User: An arginine on a helix of my target, methylmalonyl-CoA mutase, meets two leucines and a glutamate from a 94-residue minibinder. How does the rest of the site fit around it?

Target: MTRVRPRVLLVELTETPEAARLSRLLRDAGVEVIHAGVLAGAEPILRTAEQEDPDALGVFGGAAPAGLADGLGDVHLFVVGPGNTDDPENPAEPLEALAERLAGGRSHTARIPSDRAR

Starting binder: SPRPPVYRVRLYLTPEGRGVIRFRHTGSRGAVVVITIEVDERGNYRVEVRTEGEVDYREVLRALERALRRLTDLAPHERRALEAVIERVRRMAQ

Reply: That is target Arg27. Beside it, the binder's first strand pairs with the target strand carrying Val33 and His35, with salt bridges around the edges. All structures and effects on binding here are computed predictions, not measurements. Each trial edits the reference, meaning the best binder so far.

User: The first trial changes arginine 10 to tyrosine and asparagine 44 to arginine. Arg10 touches target Ile34 and bridges to Glu32 and Glu52, close to Arg7; Asn44 has no lasting contact. Is the variant a poorer binder?

Reply: No, it is predicted to be a far better binder and becomes the reference. Tyr10 lies against target Ile34 and hydrogen-bonds to Glu52, while Arg44 has no steady partner. Relieving repulsion from target Arg7 may help, though the edits are not tested separately.

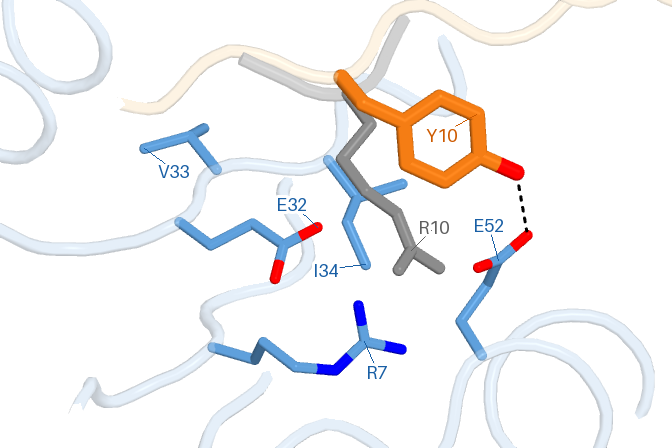
Arginine 10 to tyrosine, with the old side chain gray, the new one orange, and target residues including Arg7, Ile34 and Glu52 blue. The close-ups each come from a single predicted structure, whose polar contacts are dashed; some don't hold up in repeat predictions, and the text doesn't count them.

User: What is the impact of valine 9 to alanine, leucine 11 to histidine, arginine 66 to glycine and leucine 74 to phenylalanine? Val9 and Leu11 pair with the target strand, Leu11 also touching Arg27; the others graze target Glu15 and Arg24.

Reply: Predicted binding strength decreases. The pairing survives, and His11 adds a hydrogen bond to target Arg27, so the contacts do not explain the loss. Glycine may destabilize the binder's helix.

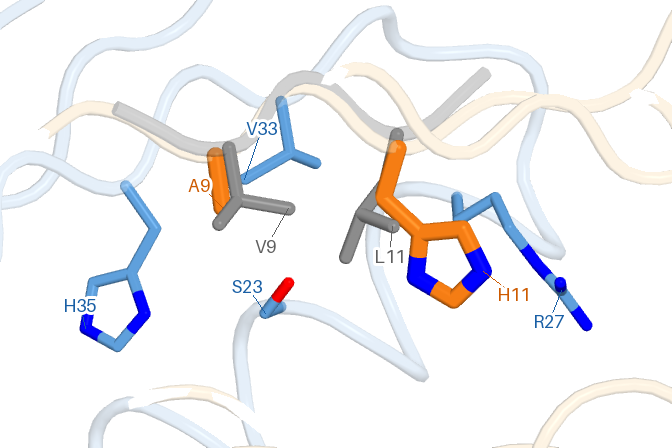
Leucine 11 to histidine and valine 9 to alanine, with target Arg27, Val33 and His35.

User: Take leucine 11 to phenylalanine, leucine 13 to isoleucine, arginine 70 to lysine and leucine 71 to glutamine. On the target, Leu11 and Leu13 touch Arg27, Leu13's backbone bonds to Arg5, Arg70 bridges Glu12 and Glu15, and Leu71 touches His35. Do these edits strengthen binding?

Reply: No, modelled binding gets much weaker. The links to target Arg5 and Glu15 disappear, and Gln71 trades packing for a hydrogen bond to His35. These changes probably outweigh Phe11's added packing against target Val33.

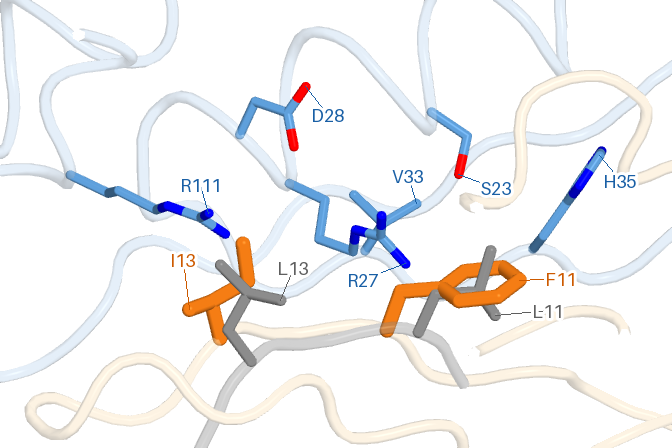
Leucine 11 to phenylalanine and leucine 13 to isoleucine, with target Arg27, Asp28 and Val33.

User: Rank valine 9 to asparagine against the reference, where Val9 shares a backbone hydrogen bond with target His35.

Reply: The reference is predicted to bind far more strongly. The binder shifts, Asn9 only brushes the target, and binder Arg8 loses target Thr48, Gln51 and Glu52. Valine favors strands much more than asparagine does, so it probably keeps this one aligned.

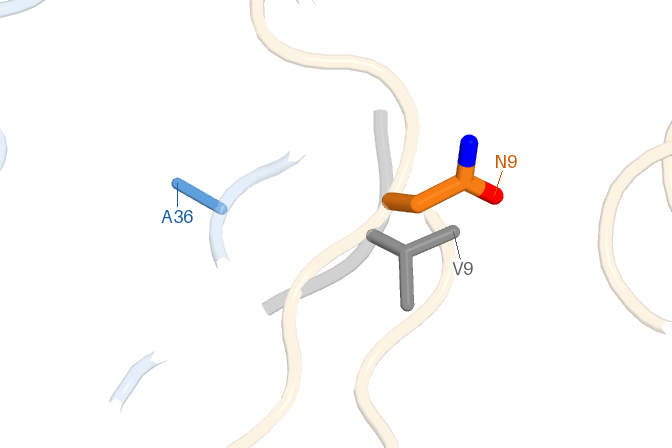
Valine 9 to asparagine near target Ala36, with the old binder laid onto the new pose.

User: Consider leucine 11 to methionine, tyrosine 12 to asparagine, valine 20 to isoleucine and glutamate 78 to alanine. Leu11 and Glu78 engage target Arg27, Tyr12 touches target Arg5 and Glu32, and Val20 has no regular partner. Is this a poorer binder?

Reply: Yes, a far poorer one by prediction, with no reliable placement on the target. Removing both an aromatic ring and the salt bridge to target Arg27 may be responsible.

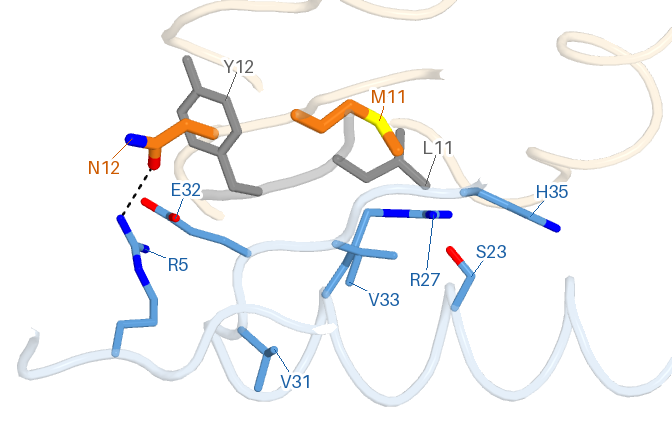
Leucine 11 to methionine and tyrosine 12 to asparagine, with target Arg5, Arg27 and Glu32.

User: Identify the impact of proline 15 to glutamate, in a binder loop without stable target contact.

Reply: Computed binding strength increases, making this the reference. The new glutamate finds no steady partner either, so the contacts leave the gain unexplained.

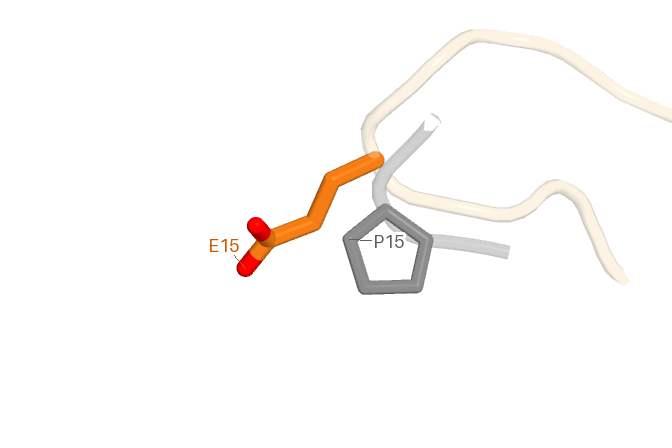
Proline 15 to glutamate, with no target residue close enough to draw.

User: Do tyrosine 10 to arginine and arginine 44 to asparagine strengthen the hold? Tyr10 touches target Ile34 and Glu52, while Arg44 has no lasting contact.

Reply: No, predicted binding gets weaker. Arg10 regains its salt bridges to target Glu32 and Glu52 but again sits near Arg7. This patch of mixed charge seems to suit a neutral ring better.

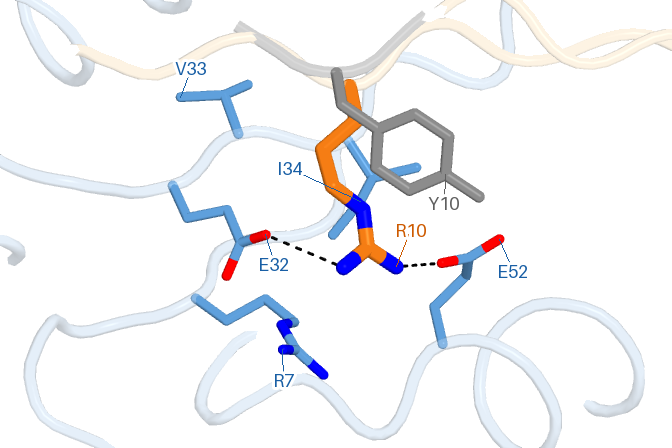
Tyrosine 10 to arginine, with target Arg7, Glu32 and Glu52.

User: How do valine 9 to serine, leucine 11 to arginine, leucine 13 to valine and glutamate 16 to glutamine rank against the reference? Val9 and Leu11 pair with the target strand, Leu11 and Leu13 touch target Arg27, and Glu16 has no steady contact.

Reply: The reference is expected to bind far more strongly. The variant has no dependable pose; plausibly serine loosens the strand while Arg11 repels target Arg27.

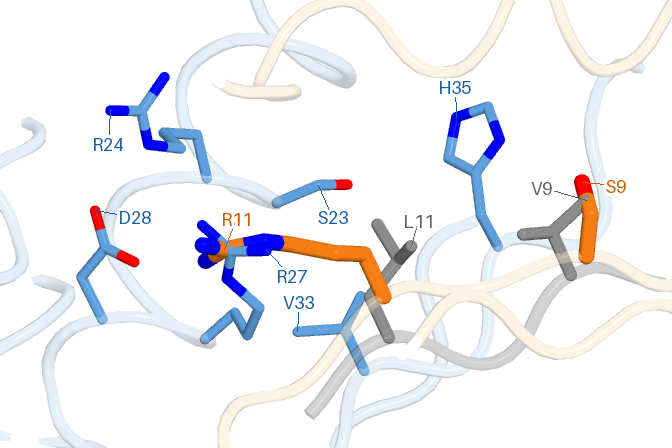
Leucine 11 to arginine and valine 9 to serine, overlaid on the earlier pose beside target Arg27 and His35.

User: Is the binder poorer with tyrosine 12 to phenylalanine, arginine 22 to methionine, aspartate 73 to asparagine and leucine 74 to asparagine? Tyr12 and Arg22 engage target Glu32, Asp73 touches target Arg21 and Arg24, and Leu74 grazes the latter.

Reply: Yes, it is predicted to be much poorer, and its placement is uncertain. Neutralizing Arg22 and Asp73, each near opposite charges on the target, is a possible cause.

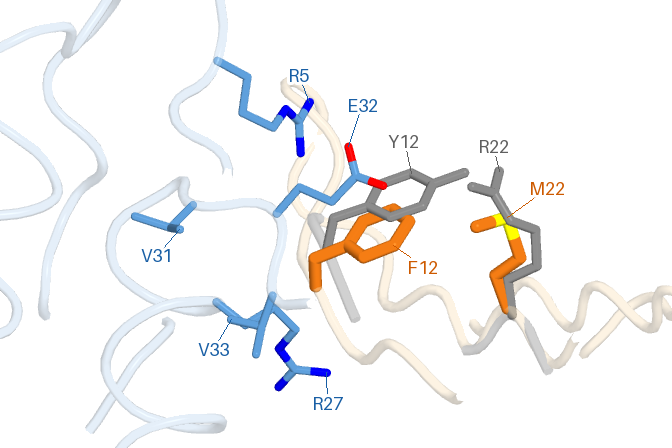
Tyrosine 12 to phenylalanine and arginine 22 to methionine, overlaid on the earlier pose beside target Arg5 and Glu32.

User: What is the effect of arginine 8 to glutamate, leucine 11 to glutamine, leucine 13 to valine and aspartate 73 to threonine? On the target, Arg8 bridges to Glu52, both leucines touch Arg27, and Asp73 meets Arg21 and Arg24.

Reply: Modelled binding strength falls sharply, leaving no trustworthy pose. Glu8 could repel target Glu52, but the other edits may contribute.

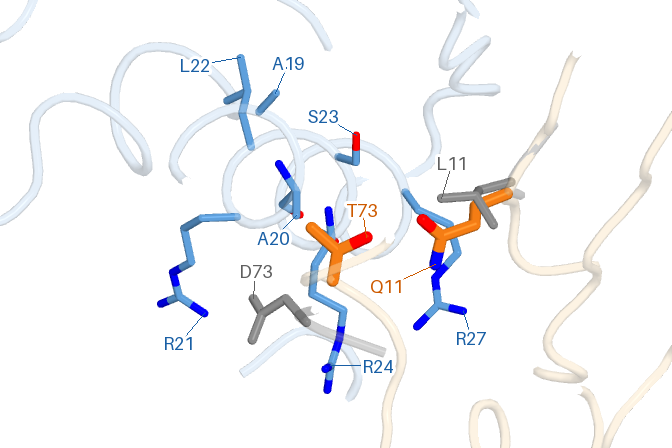
Leucine 11 to glutamine and aspartate 73 to threonine, overlaid on the earlier pose beside target Arg21, Arg24 and Arg27.

User: Does tyrosine 10 to glutamate strengthen binding? It replaces the ring lying against target Ile34 and Glu52.

Reply: No, predicted binding gets far weaker. Glu10 gains a salt bridge to target Arg7 but approaches the negative Glu32 and loses the ring's packing. Like arginine here, it apparently cannot attract one neighbor without repelling another.

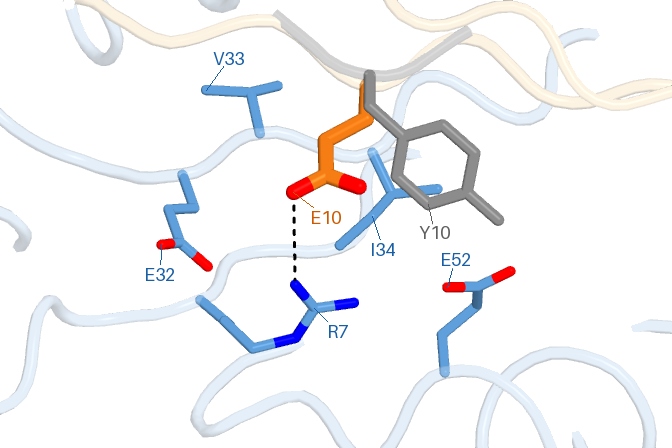
Tyrosine 10 to glutamate, with target Arg7, Glu32 and Ile34.

User: Rank tyrosine 12 to aspartate, leucine 13 to glutamine, glycine 17 to tryptophan and arginine 22 to leucine against the reference. Tyr12 and Arg22 engage target Glu32, Leu13 meets target Arg5, Arg27 and Asp28, and Gly17 has no regular partner.

Reply: The reference is far stronger in the prediction, and the variant cannot be placed reliably. Putting an acid beside target Glu32 while removing Arg22's salt bridge is probably unfavorable.

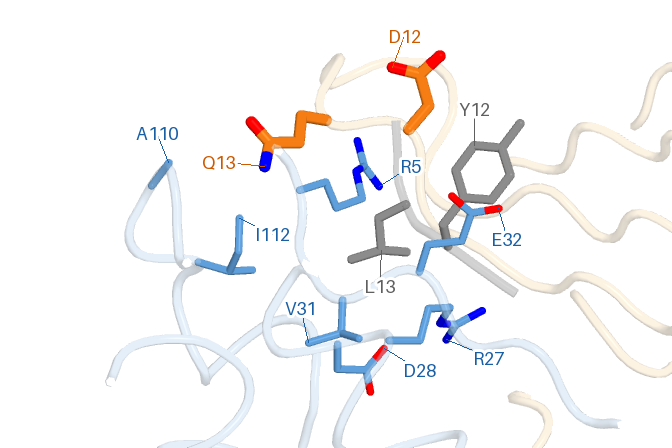
Leucine 13 to glutamine and tyrosine 12 to aspartate, overlaid on the earlier pose beside target Arg5, Arg27 and Glu32.

User: Take leucine 11 to histidine, tyrosine 12 to phenylalanine, glycine 19 to proline and alanine 67 to valine. Leu11 touches target Arg27, which Gly19 grazes; Tyr12 touches target Arg5 and Glu32; Ala67 has no lasting contact. Is this a poorer binder?

Reply: No, it is predicted to be better and becomes the reference. His11 hydrogen-bonds to target Ser23 and Arg27, Pro19 rests against that arginine, and Phe12 keeps target Glu32. Binder Val9 and Leu71 gain packing against target His35, and Asp73 a salt bridge to target Arg24. A closer fit around Arg27 may explain the gain, but no edit is isolated, and His11 and Phe12 each also appear in a losing variant.

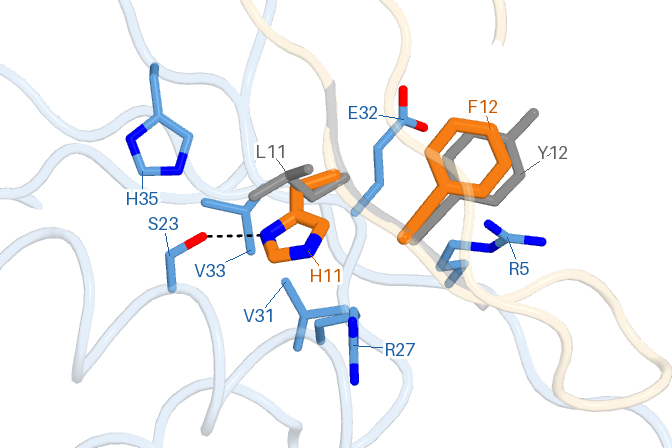
Leucine 11 to histidine and tyrosine 12 to phenylalanine, with target Ser23, Arg27 and Glu32.

User: Identify the impact of arginine 8 to lysine, valine 9 to leucine, phenylalanine 12 to alanine and aspartate 73 to arginine. Their target partners include Glu52, His35, Glu32 and Arg24, respectively.

Reply: Computed binding strength decreases greatly, and no clear pose emerges. Arg73 would face target Arg21 and Arg24, probably turning attraction into repulsion, while Ala12 gives up a ring.

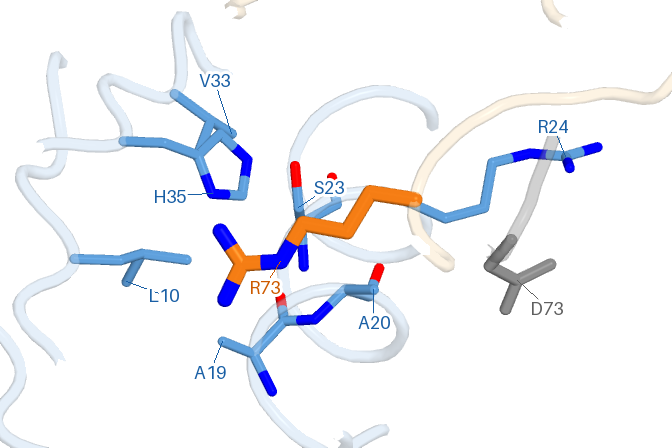
Aspartate 73 to arginine, overlaid on the earlier pose beside target Ala20, Ser23 and Arg24.

User: Do tyrosine 10 to lysine and aspartate 73 to serine tighten the hold? Tyr10 touches target Ile34 and Glu52; Asp73 bridges target Arg21 and Arg24.

Reply: No, binding is expected to be much weaker, with no convincing placement. Lysine may repel target Arg7, and serine cannot keep aspartate's salt bridges.

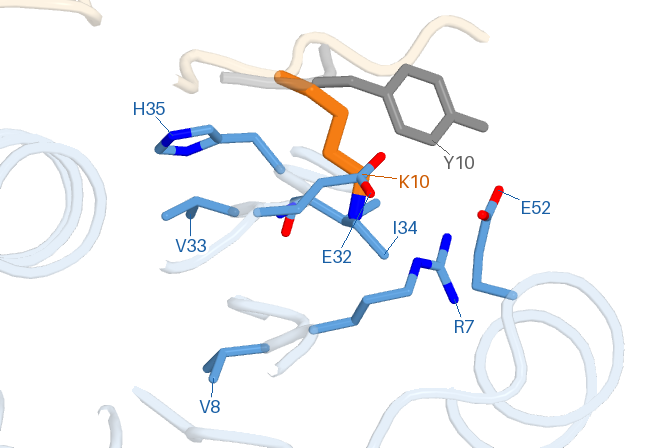
Tyrosine 10 to lysine, overlaid on the earlier pose beside target Arg7, Ile34 and Glu52.

User: Which binds more strongly, valine 9 to glutamine or the reference? Val9 both pairs with and leans against target His35.

Reply: The reference, by a large predicted margin. Gln9 keeps the backbone bond and adds another hydrogen bond to target His35, but binder Leu71 loses its packing there. Target Arg27 also loses His11's hydrogen bond and Pro19's packing. The longer, polar side chain seems to disturb the surrounding fit.

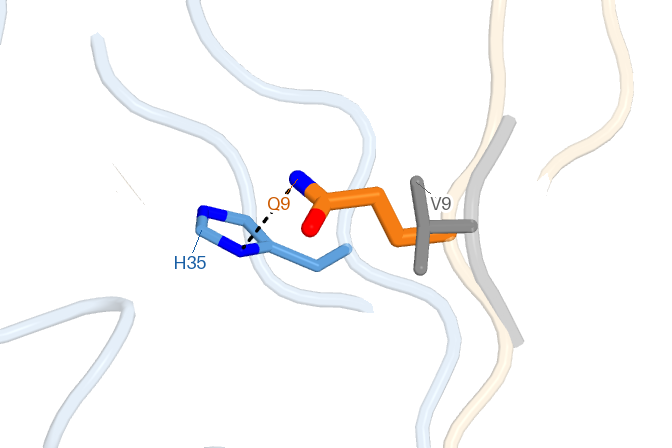
Valine 9 to glutamine, with target His35.

User: Does glutamate 15 to proline make a poorer binder? This loop glutamate has no steady target partner.

Reply: No, the prediction is a roughly equivalent binder, so the reference stays. Pro15 also lacks a partner, although binder Phe12 now touches target Arg5. Glutamate's earlier benefit may therefore depend on the surrounding sequence, or be less solid than it looks.

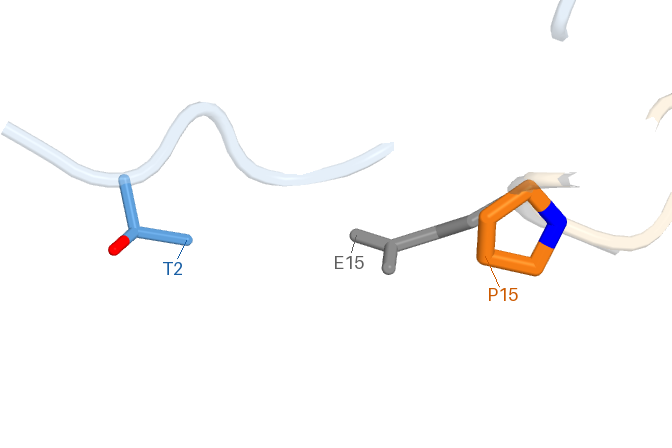
Glutamate 15 to proline, with target Thr2.

User: Which design is best overall, and what does this target want?

Reply: The best design is: SPRPPVYRVYHFLTEEGRPVIRFRHTGSRGAVVVITIEVDERGRYRVEVRTEGEVDYREVLRALERVLRRLTDLAPHERRALEAVIERVRRMAQ

It carries forward Tyr10, His11, Phe12, Glu15, Pro19, Arg44 and Val67. It is predicted to bind far better than the start, with a confidently modelled interface.

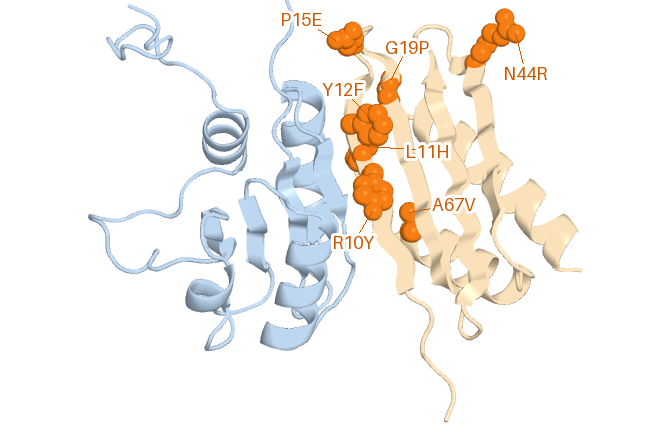
The final complex, with the target pale blue, the binder pale orange and side chains that differ from the start as orange spheres.

The predictions favor a binder strand, positions 8 to 13, paired with target Val33 and His35. Single edits most clearly support compact, strand-forming valine at 9 and neutral, aromatic tyrosine at 10, which covers target Ile34 amid mixed charges.

Grouped edits and contacts suggest the rest: binder Arg8 for target Gln51 and Glu52, an aromatic ring at 12 beside target Glu32, and binder His11, Leu13, Pro19 and Glu78 around target Arg27. Binder Arg70, Leu71 and Asp73 add a positive charge for target Glu12, a nonpolar contact for His35, and an acid for Arg21 and Arg24.

The predictions disfavor polar side chains at 9 and either charge at 10, and, less certainly, losing the ring at 12 or the negative charge at 73.